# Minibinder substitutions against a CdiI immunity protein

The target is a CdiI immunity protein domain-containing protein.

Target sequence: MPVQKYKKYYTLMFDQNKELFDHFAKIHHGYQADPSAWSDQFHQVGQDIKDVMRDWERRLCSGTERGHYAQYSSKLAEKFWLEIKQEFPLIDEVGLIKKQLAHSRLLKK

Starting binder: SEDEREAKKLKKELITGIKKSIKIAKKSKGPKNPIFIRHLKFLLKDVKGTNDLKELKMFKSVLMGIIQSIMAQ

Predicted complex (target, then binder):
Amino acid sequence: MPVQKYKKYYTLMFDQNKELFDHFAKIHHGYQADPSAWSDQFHQVGQDIKDVMRDWERRLCSGTERGHYAQYSSKLAEKFWLEIKQEFPLIDEVGLIKKQLAHSRLLKK
Amino acid sequence: SEDEREAKKLKKELITGIKKSIKIAKKSKGPKNPIFIRHLKFLLKDVKGTNDLKELKMFKSVLMGIIQSIMAQ
Repeated sequence: MPVQKYKKYYTLMFDQNKELFDHFAKIHHGYQADPSAWSDQFHQVGQDIKDVMRDWERRLCSGTERGHYAQYSSKLAEKFWLEIKQEFPLIDEVGLIKKQLAHSRLLKK
Repeated sequence: SEDEREAKKLKKELITGIKKSIKIAKKSKGPKNPIFIRHLKFLLKDVKGTNDLKELKMFKSVLMGIIQSIMAQ
């Protein structure tokens, strides 16, 4: 398969879920500027975003898993997530609990 | 109302700031600037479509995040 399959699937994922992804892009920028103010939305909407991303990763790899392309499928998934991180570099932070860390900041002395 | 007056002022400031940010991003050579320009255009549409003070304050935070990202490149 061409190297561009992961970009095609990223574009299709984004275009078919455009309102959700545009909404999360705003939340993601707000989180970068003020994590405490945006943390709840970041983690809640971010979970929905990750569910969509995992579904499209599955679709990307599904057609490649037929026959002898299992190793190629792993490389496609890796490149797909690299494409995601160009737009959403903090996506791996989704699910980390920042409120507990903020509460314990008073104990840092 | 005071909220309506503040929202009107903030909306004008945000539209001006977003348009300036788009111009800066088009002139600079940051590798992610096409992504940031797309986000700024979404934000401009969202700001133009609301008069709610709380939403406009949230959009200010979004604009600050985008500007921070452009400058950190």

All structures and binding outcomes here are computed predictions, with no experiment behind them.

1. Here Met58→Lys raises predicted binding over the starting design. On binder helix 3, lysine lies against target Trp38 as methionine does, and adds a hydrogen bond to target Gln41, a likely source of the gain. Binder Ser61 switches from packing against that tryptophan to hydrogen bonding with it, while binder Arg38 loses its salt bridge to target Glu87. This variant becomes the current lead.

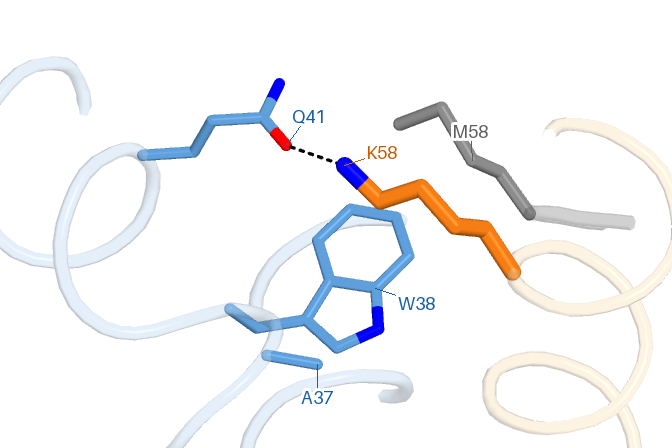
Met58→Lys beside target Ala37, Trp38 and Gln41, with the old side chain gray, the new one orange and target residues blue. Dashes in these pictures mark polar contacts in a single prediction; a bond that most other predictions lack is treated as absent in the text.

2. Introduce Gly65→Lys and the result is a steep decline in predicted binding. This helix 3 glycine only grazes target His29, Gln32 and Ala33. The variant cannot be placed reliably on the target, perhaps because a long side chain has no room here.

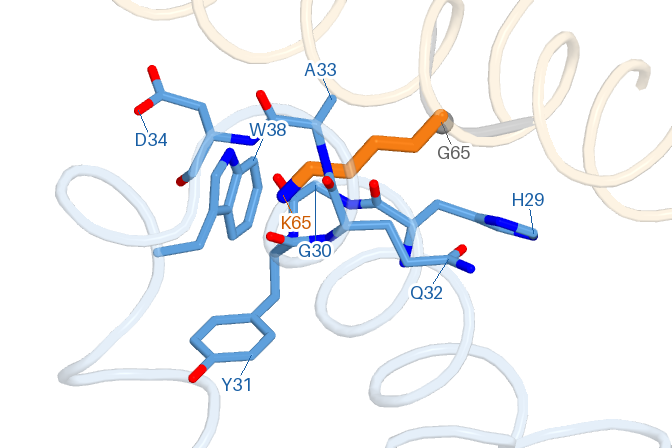
Gly65→Lys overlaid on the lead's pose, near target His29, Gln32, Ala33 and Trp38.

3. Lys32→Asn makes the binder engage the target about as well as the current lead in the prediction. On helix 2, lysine rests against target Gln86 and hydrogen bonds to its backbone, whereas asparagine hardly reaches it. Those contacts appear dispensable, though the lead keeps Lys32.

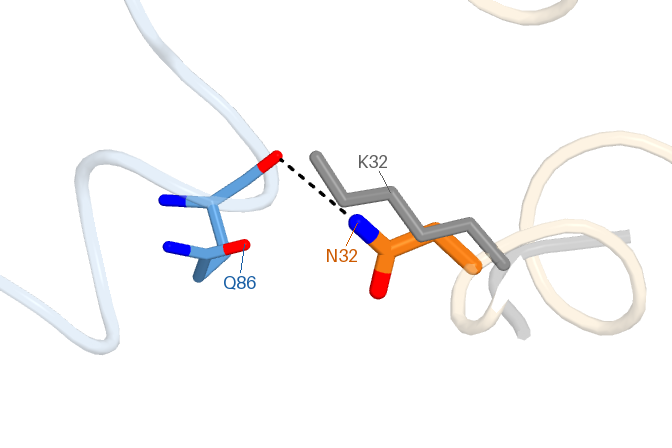
Lys32→Asn beside target Gln86.

4. With Ser61→Thr, predicted affinity improves. This helix 3 position trades a hydrogen bond to target Trp38 for packing against target Ala33, plausibly through the added methyl group. Binder Arg38 regains its salt bridge to target Glu87, binder His39 settles against the same glutamate, and binder Asp46 against target Lys26. Binder Lys58 loses its bond to target Gln41. Thr61 joins Lys58 in the current lead.

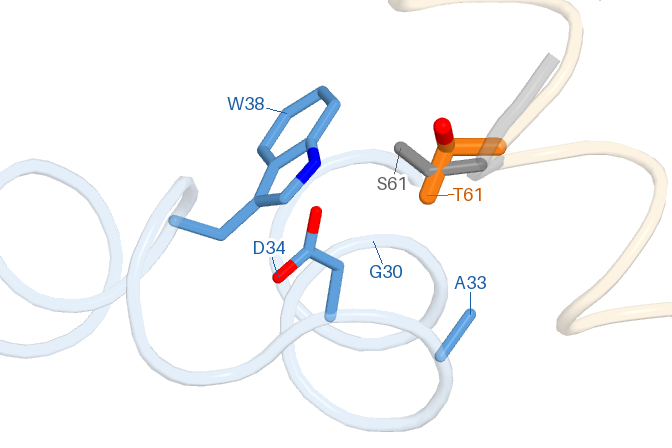
Ser61→Thr beside target Gly30, Ala33, Asp34 and Trp38.

5. Here Gly65→Asp sharply lowers predicted binding. Glycine sits lightly against target His29 and Ala33, and with aspartate no dependable complex emerges. Even a short charged group may be too bulky or too costly to bury here.

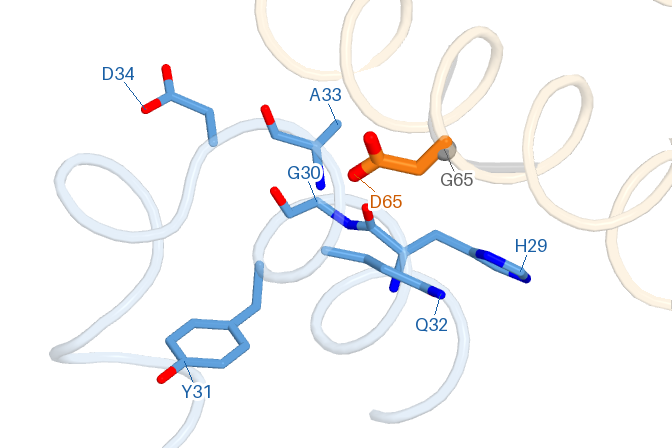
Gly65→Asp overlaid on the lead's pose, near target His29, Ala33 and Asp34.

6. Introduce Gly65→Ser and modelled binding improves. Where glycine makes only glancing contact, serine fits against target His29 and hydrogen bonds to both its side chain and its backbone. A small, neutral hydroxyl seems to suit a space that lysine and aspartate do not. Binder Phe42 and Phe59 pick up contacts with target Lys18 and Lys26 respectively, while binder Asp46 loses its packing against the latter. Ser65 enters the current lead.

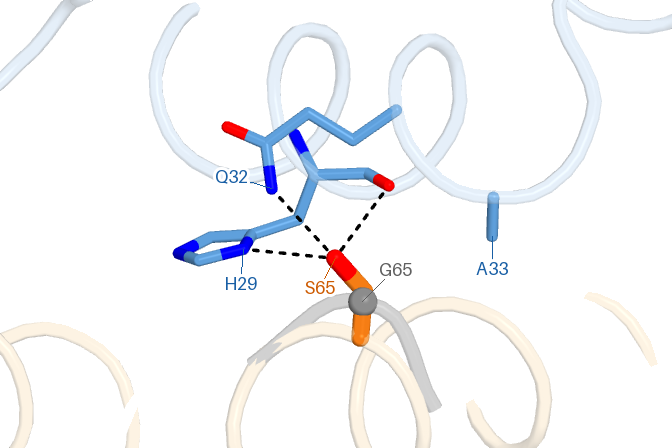
Gly65→Ser beside target His29, Gln32 and Ala33.

7. Phe59→Arg is predicted to make the design bind far worse. The helix 3 phenylalanine leans on target Lys26, and the arginine variant has no trustworthy placement. Replacing a nonpolar ring with a positive charge beside that lysine is the probable cause.

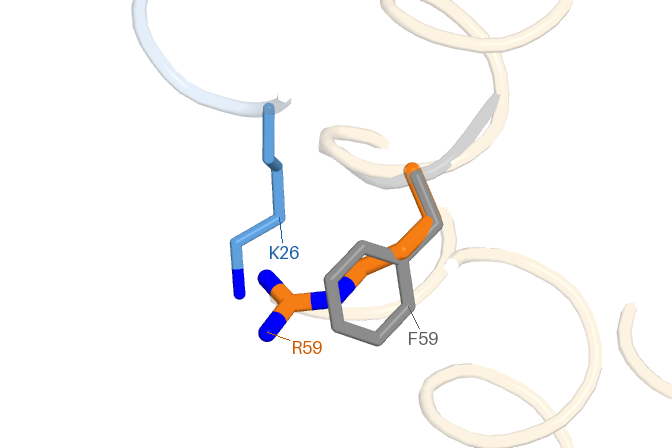
Phe59→Arg overlaid on the lead's pose, near target Lys26.

8. With Arg38→Gln, computed affinity worsens greatly. On helix 2, arginine lies along target Phe14 and forms a salt bridge with target Glu87. Glutamine is shorter and uncharged, which may be why the variant's binding geometry is left uncertain.

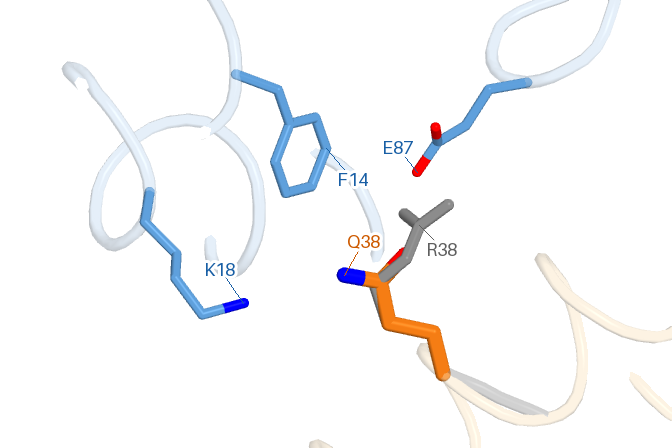
Arg38→Gln overlaid on the lead's pose, near target Phe14, Lys18 and Glu87.

9. Here Arg38→Leu lowers predicted binding severely, again without a reliable complex. Leucine could offer nonpolar surface to target Phe14 but cannot pair with target Glu87. Together with the glutamine result, this suggests that arginine's reach, charge or both matter, and the lead retains it.

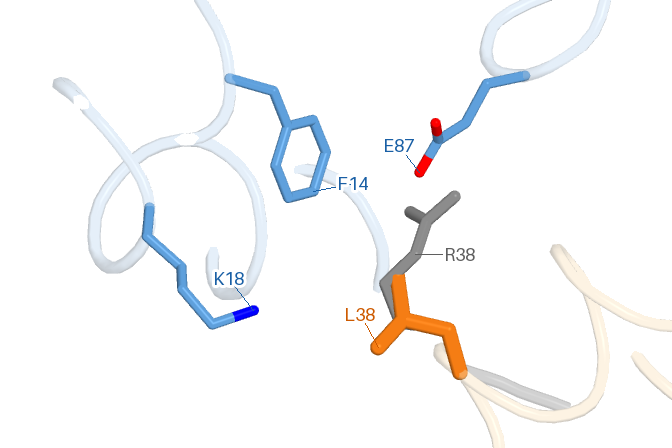
Arg38→Leu overlaid on the lead's pose, near target Phe14, Lys18 and Glu87.

10. Introduce Asp3→Glu and there is no real shift in expected binding. Neither residue at this helix 1 position has lasting contact with the target, and the charge is unchanged. The lead keeps Asp3.

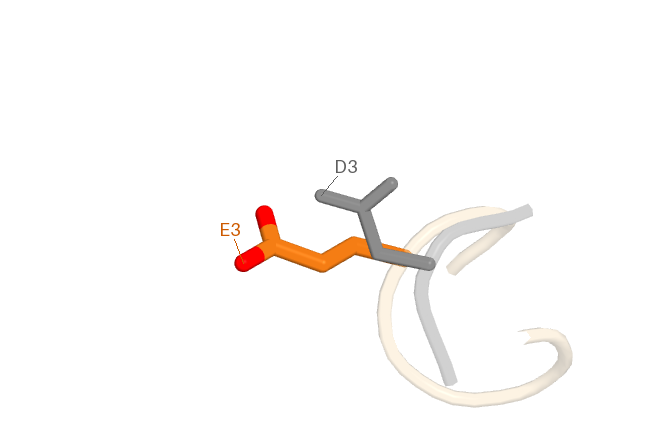
Asp3→Glu, with no target residue close enough to draw.

11. Ile35→Arg makes for a much weaker predicted binder. On helix 2, isoleucine nestles against target Gln86 and Glu87. Arginine keeps only the glutamate, adding a salt bridge to it. Binder Lys32 also lets go of target Gln86, and binder Phe36 of target His29. New contacts from binder Arg38, Phe42 and Leu43 to target Asp22, His23 and Lys26 respectively suggest a shifted interface that does not repay these losses.

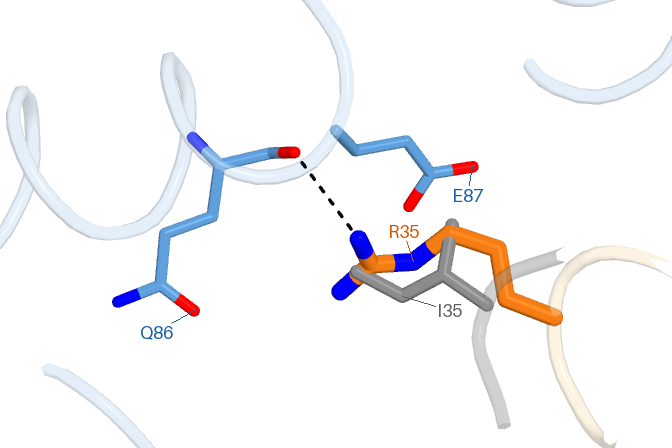
Ile35→Arg beside target Gln86 and Glu87.

12. With Ile35→Leu, predicted affinity falls steeply. Leucine still meets target Glu87, but neither it nor binder Lys32 packs against target Gln86. Binder Arg38 moves its salt bridge from target Glu87 to target Asp22, approaching the like charge of target Lys18. As the two side chains are isomers, shape seems to count for more than hydrophobicity alone.

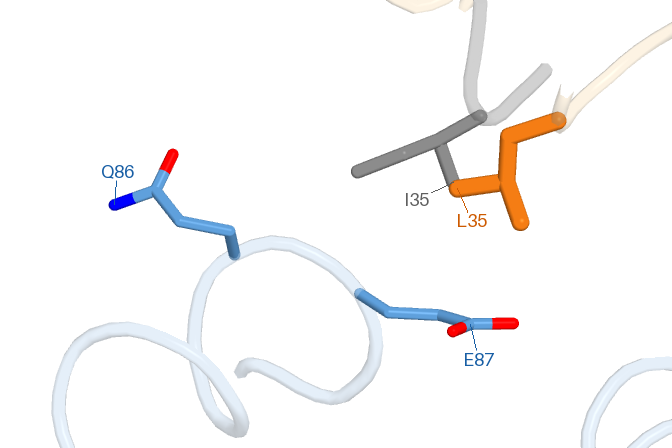
Ile35→Leu beside target Gln86 and Glu87.

13. Here Ile66→Met greatly lowers modelled binding. The helix 3 isoleucine presses against target His29, while the methionine variant finds no convincing fit. A stiff, branched side chain may support the histidine better than a flexible one, although the contacts do not establish this.

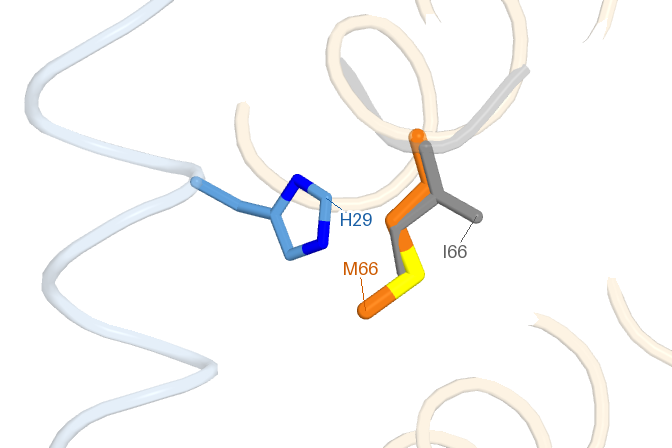
Ile66→Met overlaid on the lead's pose, near target His29.

14. Introduce His39→Arg and a large decline in predicted binding follows. From helix 2, histidine contacts target Ala25, His29 and Glu87 and hydrogen bonds to the last two. The variant cannot be positioned with confidence, presumably because arginine is too long to reproduce that compact network.

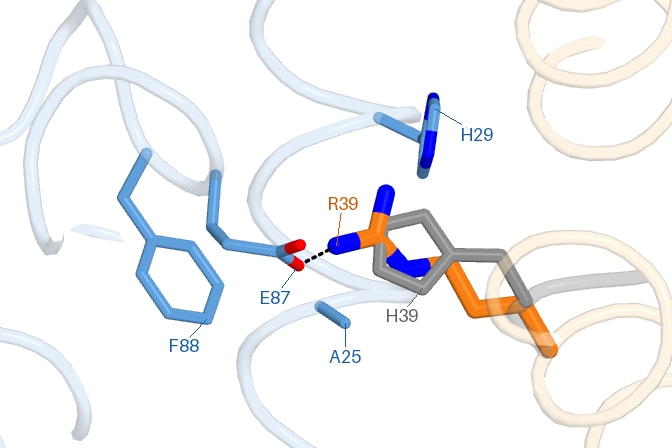
His39→Arg beside target Ala25, His29, Glu87 and Phe88.

15. Ile35→Thr is expected to make the design bind worse. Threonine is branched like isoleucine but smaller and more polar, and it holds target Glu87 while losing target Gln86. Binder Phe42 also leaves target Lys18. New links from binder Arg38 to target Asp22 and from binder Lys58 to target Gln41 apparently do not compensate.

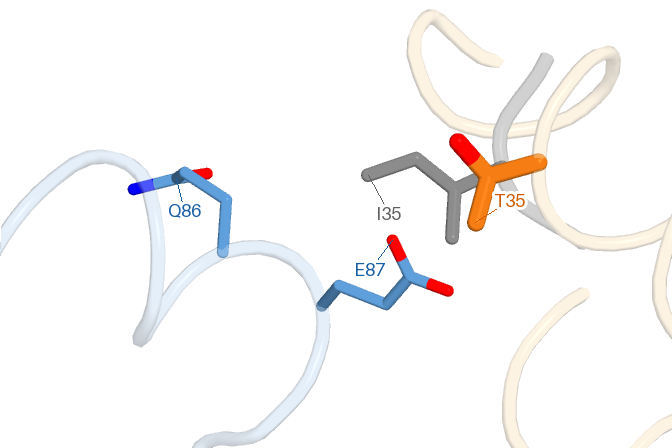
Ile35→Thr beside target Gln86 and Glu87.

16. With Ile35→Tyr, predicted affinity is roughly maintained. Tyrosine preserves contact with target Gln86 and Glu87, reaches target Tyr10 and hydrogen bonds to target Glu83, while binder Phe42 loses target Lys18. Keeping the glutamine contact may be what separates tyrosine from arginine, leucine and threonine. Ile35 stays in the lead.

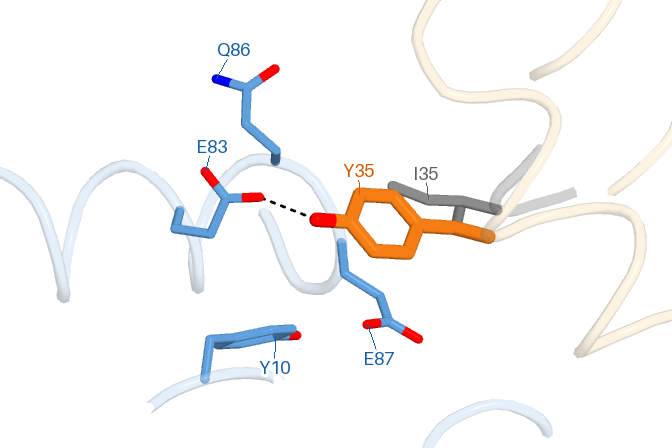
Ile35→Tyr beside target Tyr10, Glu83, Gln86 and Glu87.

17. Here Thr61→Val keeps predicted binding about steady. In the current lead, threonine only brushes target Ala33 and Trp38, and the similarly shaped valine does likewise, so the hydroxyl looks unnecessary. Binder Phe42 loses target Lys18 at no evident cost. Thr61 is retained.

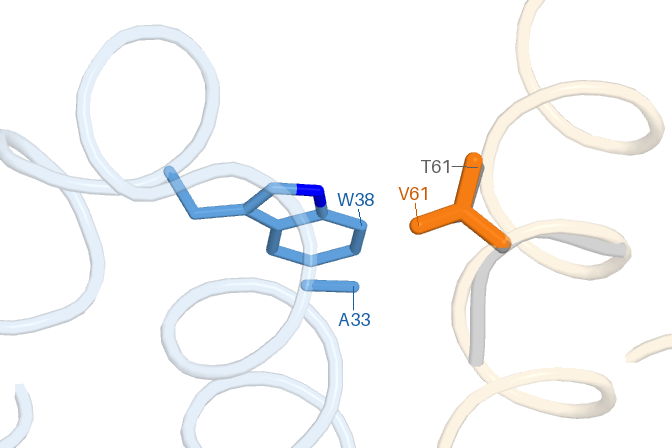
Thr61→Val beside target Ala33 and Trp38.

The best design overall is variant 6, which carries Met58→Lys, Ser61→Thr and Gly65→Ser. Its interface is modelled with confidence, and its predicted binding is far better than that of the starting design.

Final binder: SEDEREAKKLKKELITGIKKSIKIAKKSKGPKNPIFIRHLKFLLKDVKGTNDLKELKKFKTVLMSIIQSIMAQ

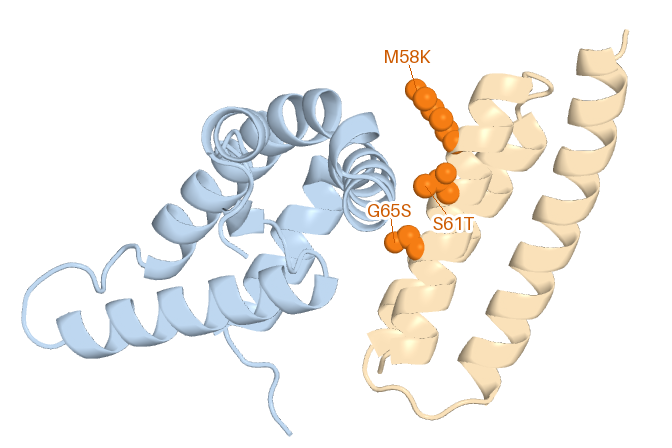
The final complex, with the target pale blue, the binder pale orange and side chains that differ from the start as orange spheres.

The predictions favor a binder that surrounds target His29 from helices 2 and 3 while holding target Gln86 and Glu87. On binder helix 2, they favor His39 for its bridging hydrogen bonds, a long, positive Arg38, and isoleucine or tyrosine at position 35 to reach target Gln86. On binder helix 3, they favor Lys58 against target Trp38, aromatic Phe59 against target Lys26, a small branched residue at 61, and Ser65 and Ile66 against target His29. Binder Phe36, Phe42, Asp46 and Val62 also line the interface but are untested, while positions 3 and 32 tolerate the substitutions tried.

The same predictions argue against lysine or aspartate at binder position 65, arginine at 35, 39 or 59, leucine or threonine at 35, glutamine or leucine at 38, and methionine at 66. At the packed positions they favor a matching shape, which similar chemistry or an extra salt bridge does not guarantee.